User: The target is an FeS-binding protein from Phycisphaerae, possibly a single domain of it: MAAIKKRVWLTFGSKAMVETPALWRMSREYPEVMFDIRQASVTAEIGIMAVLFEGPQEDVAAALNMLQQLGVTVEPIEKSVVEG

The starting binder is an antibody Fv: VH: EVQLVQSGAEVKKPGESLKISCKGSGYDFTNSFIGWVRQMPGKGLEWMGIILPKYSFTRYSPSFQGQVTISADKSITTAYLQWSSLKASDTAMYYCARQDYVNPHGPKHWGQGTLVTVSS VL: DIVMTQTPLSSPVTLGQPASISCRSSQSIDPDDGFMSLYWLQQRPGQPPRLLIYEISNRASGVPDRFSGSGAGTDFTLKISRVEAEDVGVYYCMQLNLLSWTFGGGTKVEIK

Here is the predicted structure of the unmutated complex.
Amino acid sequence: MAAIKKRVWLTFGSKAMVETPALWRMSREYPEVMFDIRQASVTAEIGIMAVLFEGPQEDVAAALNMLQQLGVTVEPIEKSVVEG
Amino acid sequence: EVQLVQSGAEVKKPGESLKISCKGSGYDFTNSFIGWVRQMPGKGLEWMGIILPKYSFTRYSPSFQGQVTISADKSITTAYLQWSSLKASDTAMYYCARQDYVNPHGPKHWGQGTLVTVSS
Amino acid sequence: DIVMTQTPLSSPVTLGQPASISCRSSQSIDPDDGFMSLYWLQQRPGQPPRLLIYEISNRASGVPDRFSGSGAGTDFTLKISRVEAEDVGVYYCMQLNLLSWTFGGGTKVEIK
């Protein structure tokens, strides 16, 4: 199994983070990782995005970890059967 | 258990201000969207907007942008819907509903509704 | 913007007979998308809406198995196999794409 799909919220929680080219830096380090922004709201002070990541499992995990190390908040979007 | 409890019914005159509330309990208030929905008498459901309290993030339906203010107070786990100047056409039932931020399964939890009547 | 169109507007049904409600989306809804899907709500008289079906075909907890959802692309259907008196109310389809909600116009189910 080489490729996975992972859906996340990415939050750029400050003006400094909005002005940091974190996605560009990540894309240079992990060119095999595709990402697709499905929803976004970005202002000068905060950016919130729903993003699909696709690629080799190890590369997707490393790309998301790199975004976290750069200061991006990464929160998985999970779909599960509703209980109760 | 998750509950959304809305403030009581309101009878107002045109031009008056109003702020109604939706208090959440039984879940992490900051980590869910709260949506506001209008239902005019005998009509369907209309989405007004959402708030994510974690980041004080709001998004309004284009039809309601500039017409109302959505806000929240995390310290008392309460979301608000506010008008600066009510119109007779604001007469409606208003619902709040919760959508989980990271496990989206649609709005499972709904408030009981707040009836707002605006008449001269 | 996505538009959700429901038919019929009103569905009078004899007790014990089936009901079928259609919802058409102006844009395709891919069930495997993971960000956008289709939902059904039930609103009984005098009550708030209740989540009935999530992600096209899954019944929410406590929803009887006489309710079923189906569809793909732009066309979605809610079926009630045998209408009971407690099923009277208005049914709405709903599209949700995480940051915005869109409702269909509603279908009133009533006993004739």

Where do they meet?

Expert: On the target's strands around W9, Q39 and E75, and its loop from I77 to G84. Heavy-chain F33 and Y101 and light-chain L98 and L99 gather around target W9, while heavy-chain K54 and light-chain D33 form salt bridges with target E75 and R38, respectively. Numbering is sequential along each chain, not by an antibody scheme. All structures and binding changes here are computed, not measured.

User: What does light-chain Y54L do?

Expert: It is predicted to boost binding, and this variant becomes the parent. The framework tyrosine only grazes target S80, V81 and V82, and leucine makes no lasting contact. Heavy-chain P104 now rests against target K79, so removing the ring may let the target loop settle closer to CDR-H3.

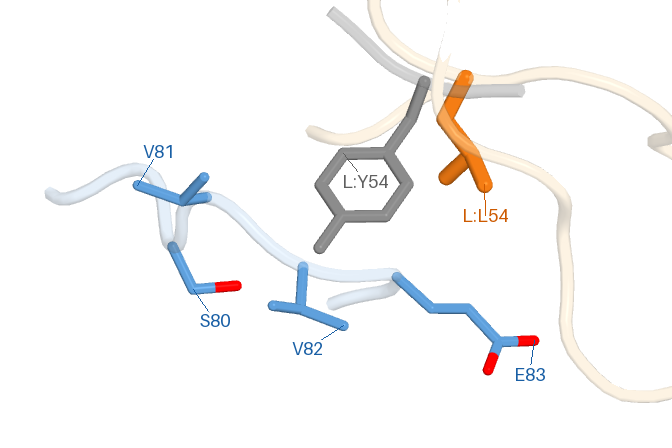
Light-chain Y54L near target S80, V81, V82 and E83, with the old side chain gray, the new one orange and target residues blue. These views use one predicted model apiece and draw its polar contacts as dashes; a bond that most other predictions lack is treated as absent in the text.

User: And light-chain L98I?

Expert: Predicted affinity falls, so the parent stays. In CDR-L3, leucine packs against target W9; isoleucine keeps that and adds target Q39 and A50. Extra contact need not mean a better fit, and it may reflect crowding near A50.

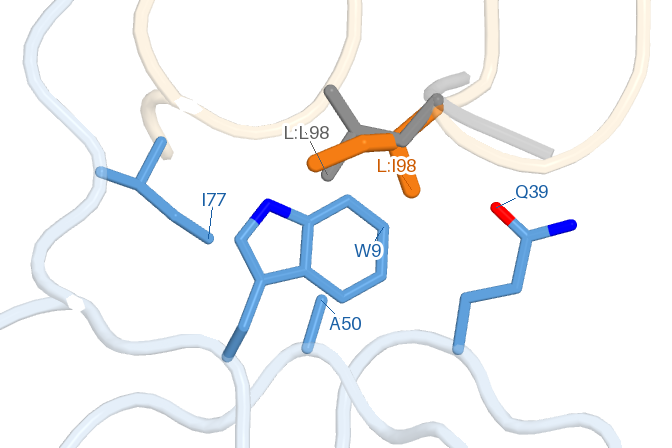
Light-chain L98I with target W9, Q39, A50 and I77.

User: What about light-chain E55T?

Expert: Predicted binding is about the same, and the swap is not kept. Threonine gives up the CDR-L2 glutamate's packing and salt bridge with target K79. Light-chain D32 pairs with that lysine instead, which may compensate.

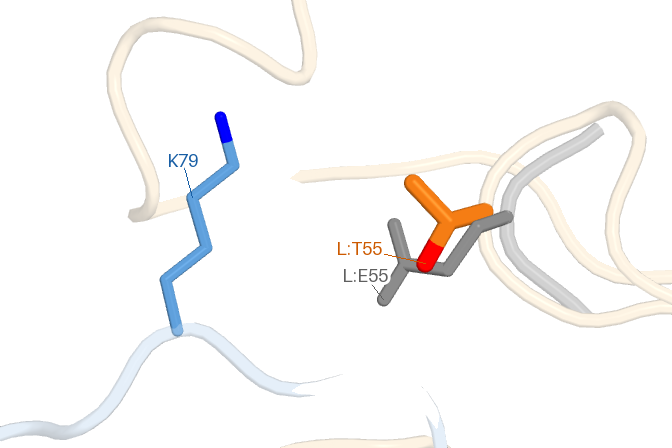
Light-chain E55T beside target K79.

User: How does heavy-chain Y101F/light-chain S100D fare?

Expert: The modelled interaction gets stronger, and both swaps carry forward. In CDR-H3, phenylalanine loses the hydroxyl's hydrogen bond to target E75, but keeps the backbone bond to W9, still packs against both, and adds target I48. In CDR-L3, aspartate brushes target Q39 where serine had no stable contact, and light-chain N97 gains a hydrogen bond to that glutamine. Neither swap can be credited alone.

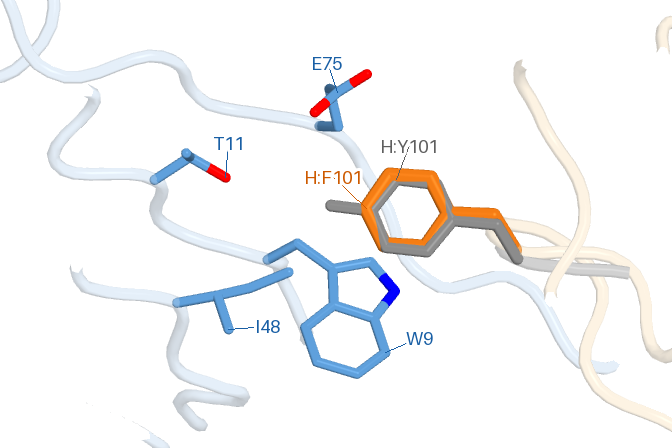
Heavy-chain Y101F among target W9, T11, I48 and E75.

User: What happens with light-chain F35Y?

Expert: It is level with the parent by the score and is set aside. Either CDR-L1 ring lies against target R7, R38, A50, L52 and I77. Tyrosine adds hydrogen bonds to the target backbone at V51 and L52, perhaps only repaying the cost of taking its hydroxyl out of water.

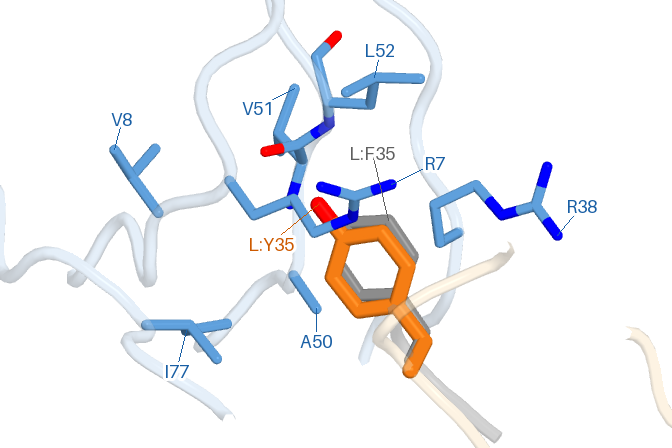
Light-chain F35Y among target R7, R38, A50, V51, L52 and I77.

User: And heavy-chain R59Y/light-chain L98K?

Expert: Predicted affinity falls sharply, so both are dropped. The CDR-H2 tyrosine hydrogen-bonds to target Q39, which arginine only skims in the parent. The lysine leaves target W9 for R38, Q39 and A50, putting like charges close together. Heavy-chain F33 also loses target W9, and heavy-chain K54 and Y55 lose their bonds to target E75. The lysine is a plausible cause, but its effect is not isolated.

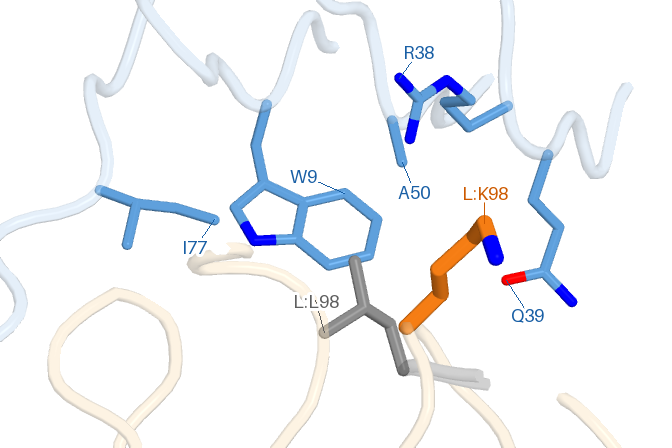
Light-chain L98K with target W9, R38, Q39 and A50.

User: What does heavy-chain F101I do?

Expert: It is predicted to diminish binding greatly, and phenylalanine stays. Isoleucine retains the backbone bond and packing with target W9 but no longer reaches I48 or E75. Heavy-chain Y55 also loses its bond to target E75, although heavy-chain N31 gains one. A short, branched side chain apparently cannot cover the surface that a flat ring spans.

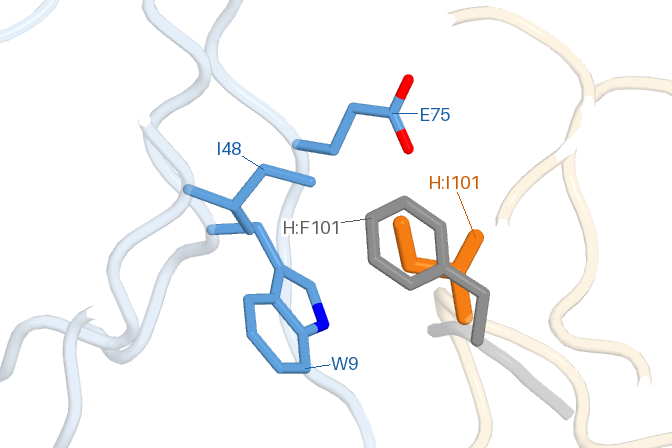
Heavy-chain F101I with target W9, I48 and E75.

User: How about heavy-chain K54Y/light-chain L98I?

Expert: This variant is far inferior by the score and is discarded. In CDR-H2, tyrosine forfeits the salt bridge to target E75 and finds no steady partner, and neighbouring heavy-chain Y55 loses its bond there too. Isoleucine spreads from target W9 onto R38, Q39 and A50. It costs less alone, on an earlier parent, which suggests that the broken charge pair adds to the damage.

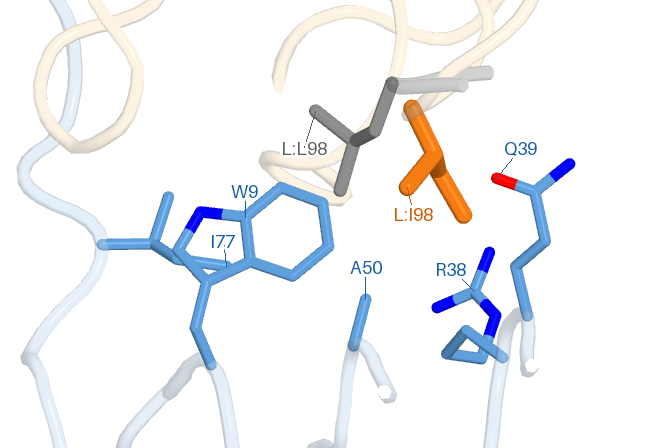
Light-chain L98I with target W9, R38, Q39 and A50.

User: And light-chain L98F?

Expert: The modelled interaction gets much weaker, so leucine remains. Phenylalanine still meets target W9 and adds Q39 and A50, but light-chain L99 loses target Q39 and light-chain F35 loses target L52. The ring probably wedges its neighbours out of place.

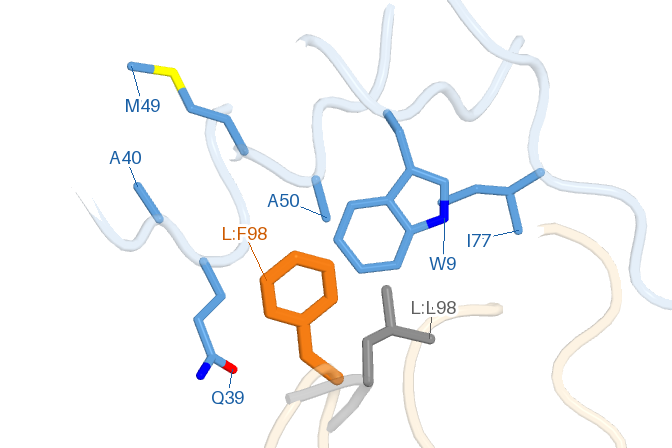
Light-chain L98F among target W9, Q39, A40, M49 and A50.

User: What comes of heavy-chain F101P/light-chain N97R?

Expert: Predicted affinity falls steeply, and neither is kept. Proline preserves the backbone bond to target W9 but none of the ring's packing. In CDR-L3, arginine merely grazes target Q39, where asparagine makes a hydrogen bond. Heavy-chain K54 and Y55 lose their bonds to target E75 as well. Either swap could contribute.

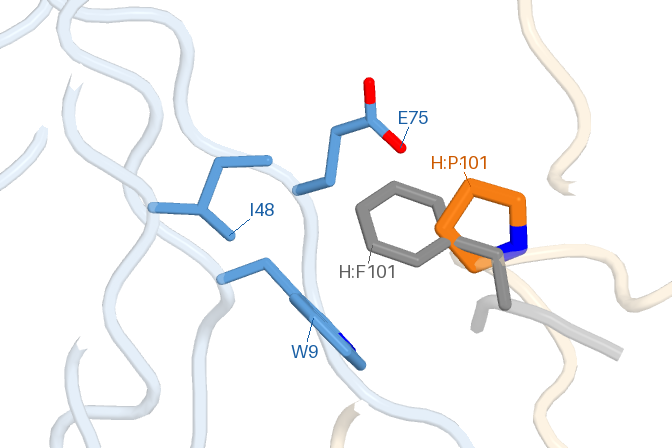
Heavy-chain F101P with target W9, I48 and E75.

User: What about light-chain S61R?

Expert: Modelled binding hardly moves, and the parent stands. Arginine in CDR-L2 lies against target G84, which serine only brushes. That glycine ends the target chain and may be too mobile to offer much.

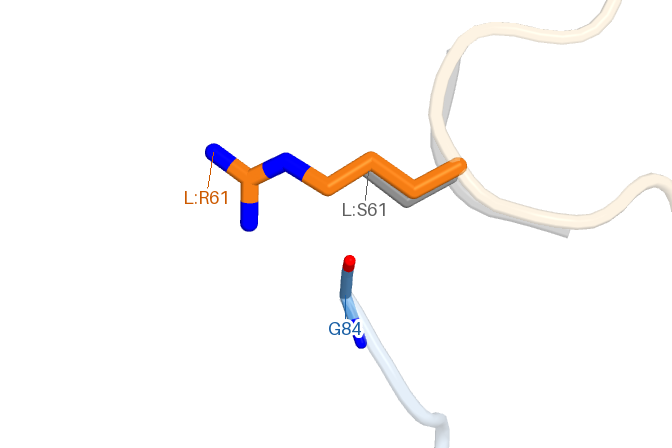
Light-chain S61R beside target G84.

User: How does heavy-chain V102Q fare?

Expert: Predicted affinity rises, making this the new parent. Valine's contact is a backbone-to-backbone hydrogen bond with target E78. Glutamine keeps it, packs against target E75 and hydrogen-bonds to the backbone of target P76, while light-chain N58 gains contact with target V82. The longer, polar side chain seems to give CDR-H3 a hold on the strand that valine cannot.

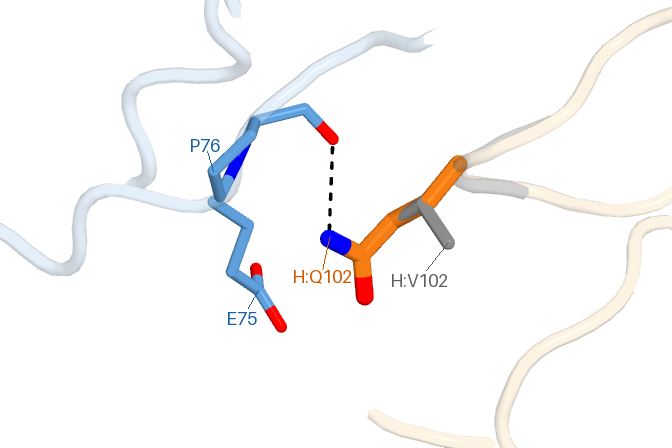
Heavy-chain V102Q with target E75 and P76.

User: And light-chain E55D?

Expert: Predicted affinity is essentially unchanged, so glutamate stays. The shorter aspartate stops packing against target K79 but keeps the salt bridge, suggesting that side-chain length matters little here.

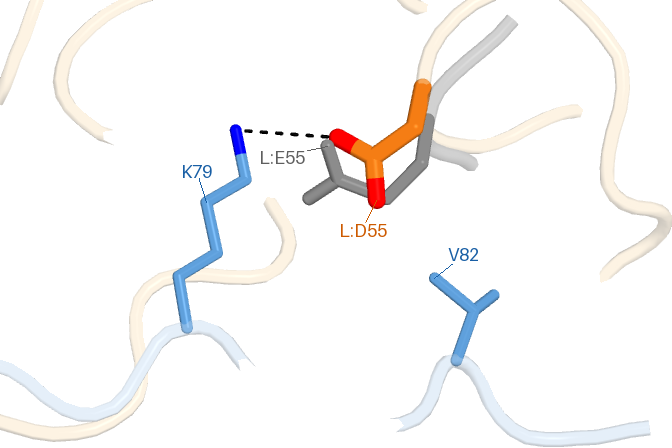
Light-chain E55D near target K79 and V82.

User: What does light-chain L98P do?

Expert: It roughly ties with the parent by the score and is not adopted. Proline holds target W9 and adds Q39, whose hydrogen bonding shifts from light-chain N97 to light-chain L99 and D100. Unlike isoleucine, lysine and phenylalanine, it stays off target A50, which fits the idea of crowding there.

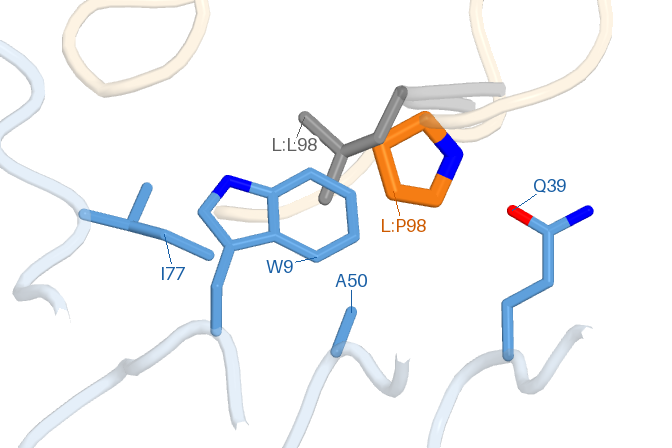
Light-chain L98P with target W9, Q39, A50 and I77.

User: How about light-chain S61Q?

Expert: The modelled interaction holds steady, and serine remains. Glutamine replaces fleeting touches on target E83 and G84 with packing against G84, and nothing else shifts. Like arginine, it appears to gain little from the target's tip.

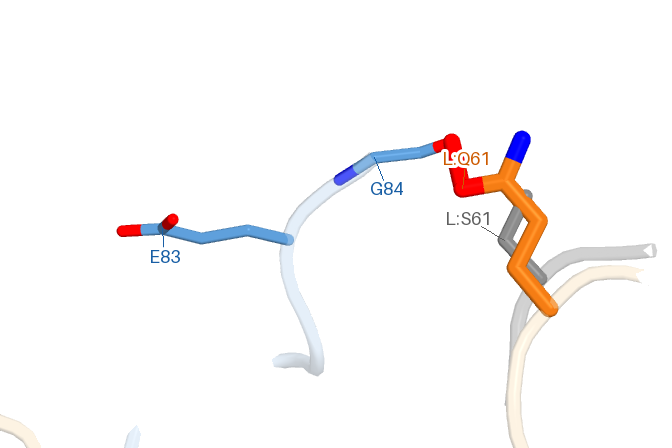
Light-chain S61Q beside target E83 and G84.

User: And heavy-chain L52I/light-chain G34S?

Expert: The pair is predicted to diminish binding and is dropped. In CDR-H2, both leucine and isoleucine just skim target I48. In CDR-L1, serine packs against target R7 and K79, which glycine hardly reaches, and hydrogen-bonds to R7. However, light-chain D33 loses its backbone bond to that arginine, and light-chain N97 its bond to target Q39. Serine may distort a turn suited to glycine, though the swaps are not separated.

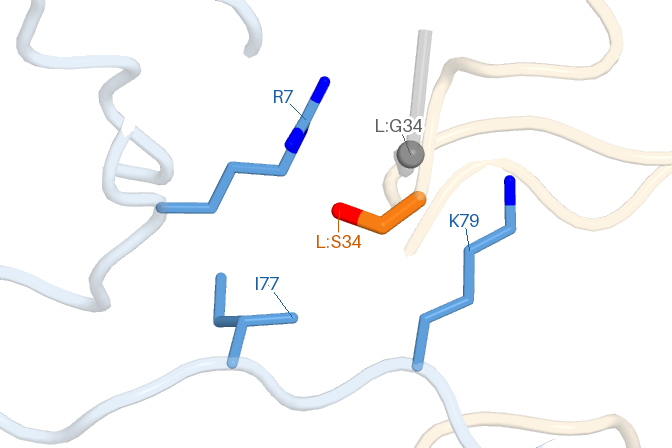
Light-chain G34S with target R7, I77 and K79.

User: Which design is best overall?

Expert: The one with heavy-chain Y101F/V102Q and light-chain Y54L/S100D. It is far superior to the start by the score, and its interface is predicted with confidence: VH: EVQLVQSGAEVKKPGESLKISCKGSGYDFTNSFIGWVRQMPGKGLEWMGIILPKYSFTRYSPSFQGQVTISADKSITTAYLQWSSLKASDTAMYYCARQDFQNPHGPKHWGQGTLVTVSS VL: DIVMTQTPLSSPVTLGQPASISCRSSQSIDPDDGFMSLYWLQQRPGQPPRLLILEISNRASGVPDRFSGSGAGTDFTLKISRVEAEDVGVYYCMQLNLLDWTFGGGTKVEIK

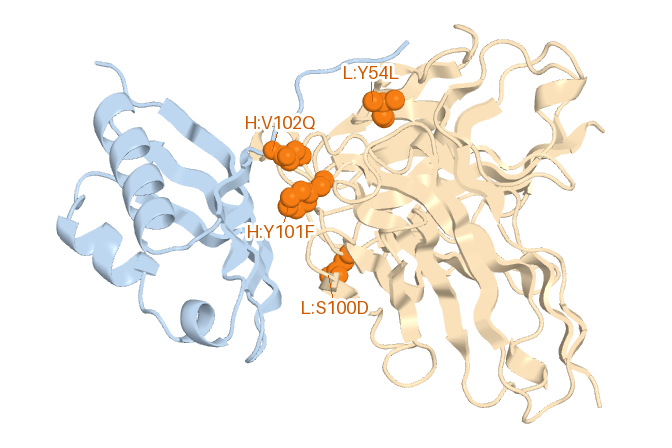
The final complex, with the target pale blue, the binder pale orange and side chains that differ from the start as orange spheres.

User: What does this target want from a binder?

Expert: The predictions favor snug, nonpolar packing around target W9: an aromatic ring at heavy-chain 101 and leucine or proline at light-chain 98, alongside heavy-chain F33 and light-chain L99. Around target E75 and P76 they favor polar partners, with a positive charge at heavy-chain 54, the hydroxyl of heavy-chain Y55 and glutamine at heavy-chain 102.

Light-chain 35 covers the patch around target L52 with either phenylalanine or tyrosine, while light-chain D33 and N97 hold target R38 and Q39. Leucine is preferred to tyrosine at light-chain 54, and light-chain 55 and 61 tolerate the swaps tried.

The predictions argue against removing the ring at heavy-chain 101 or pushing light-chain 98 toward target A50. Less certainly, since the evidence comes from paired swaps, they also argue against breaking the salt bridge to target E75 or replacing light-chain G34.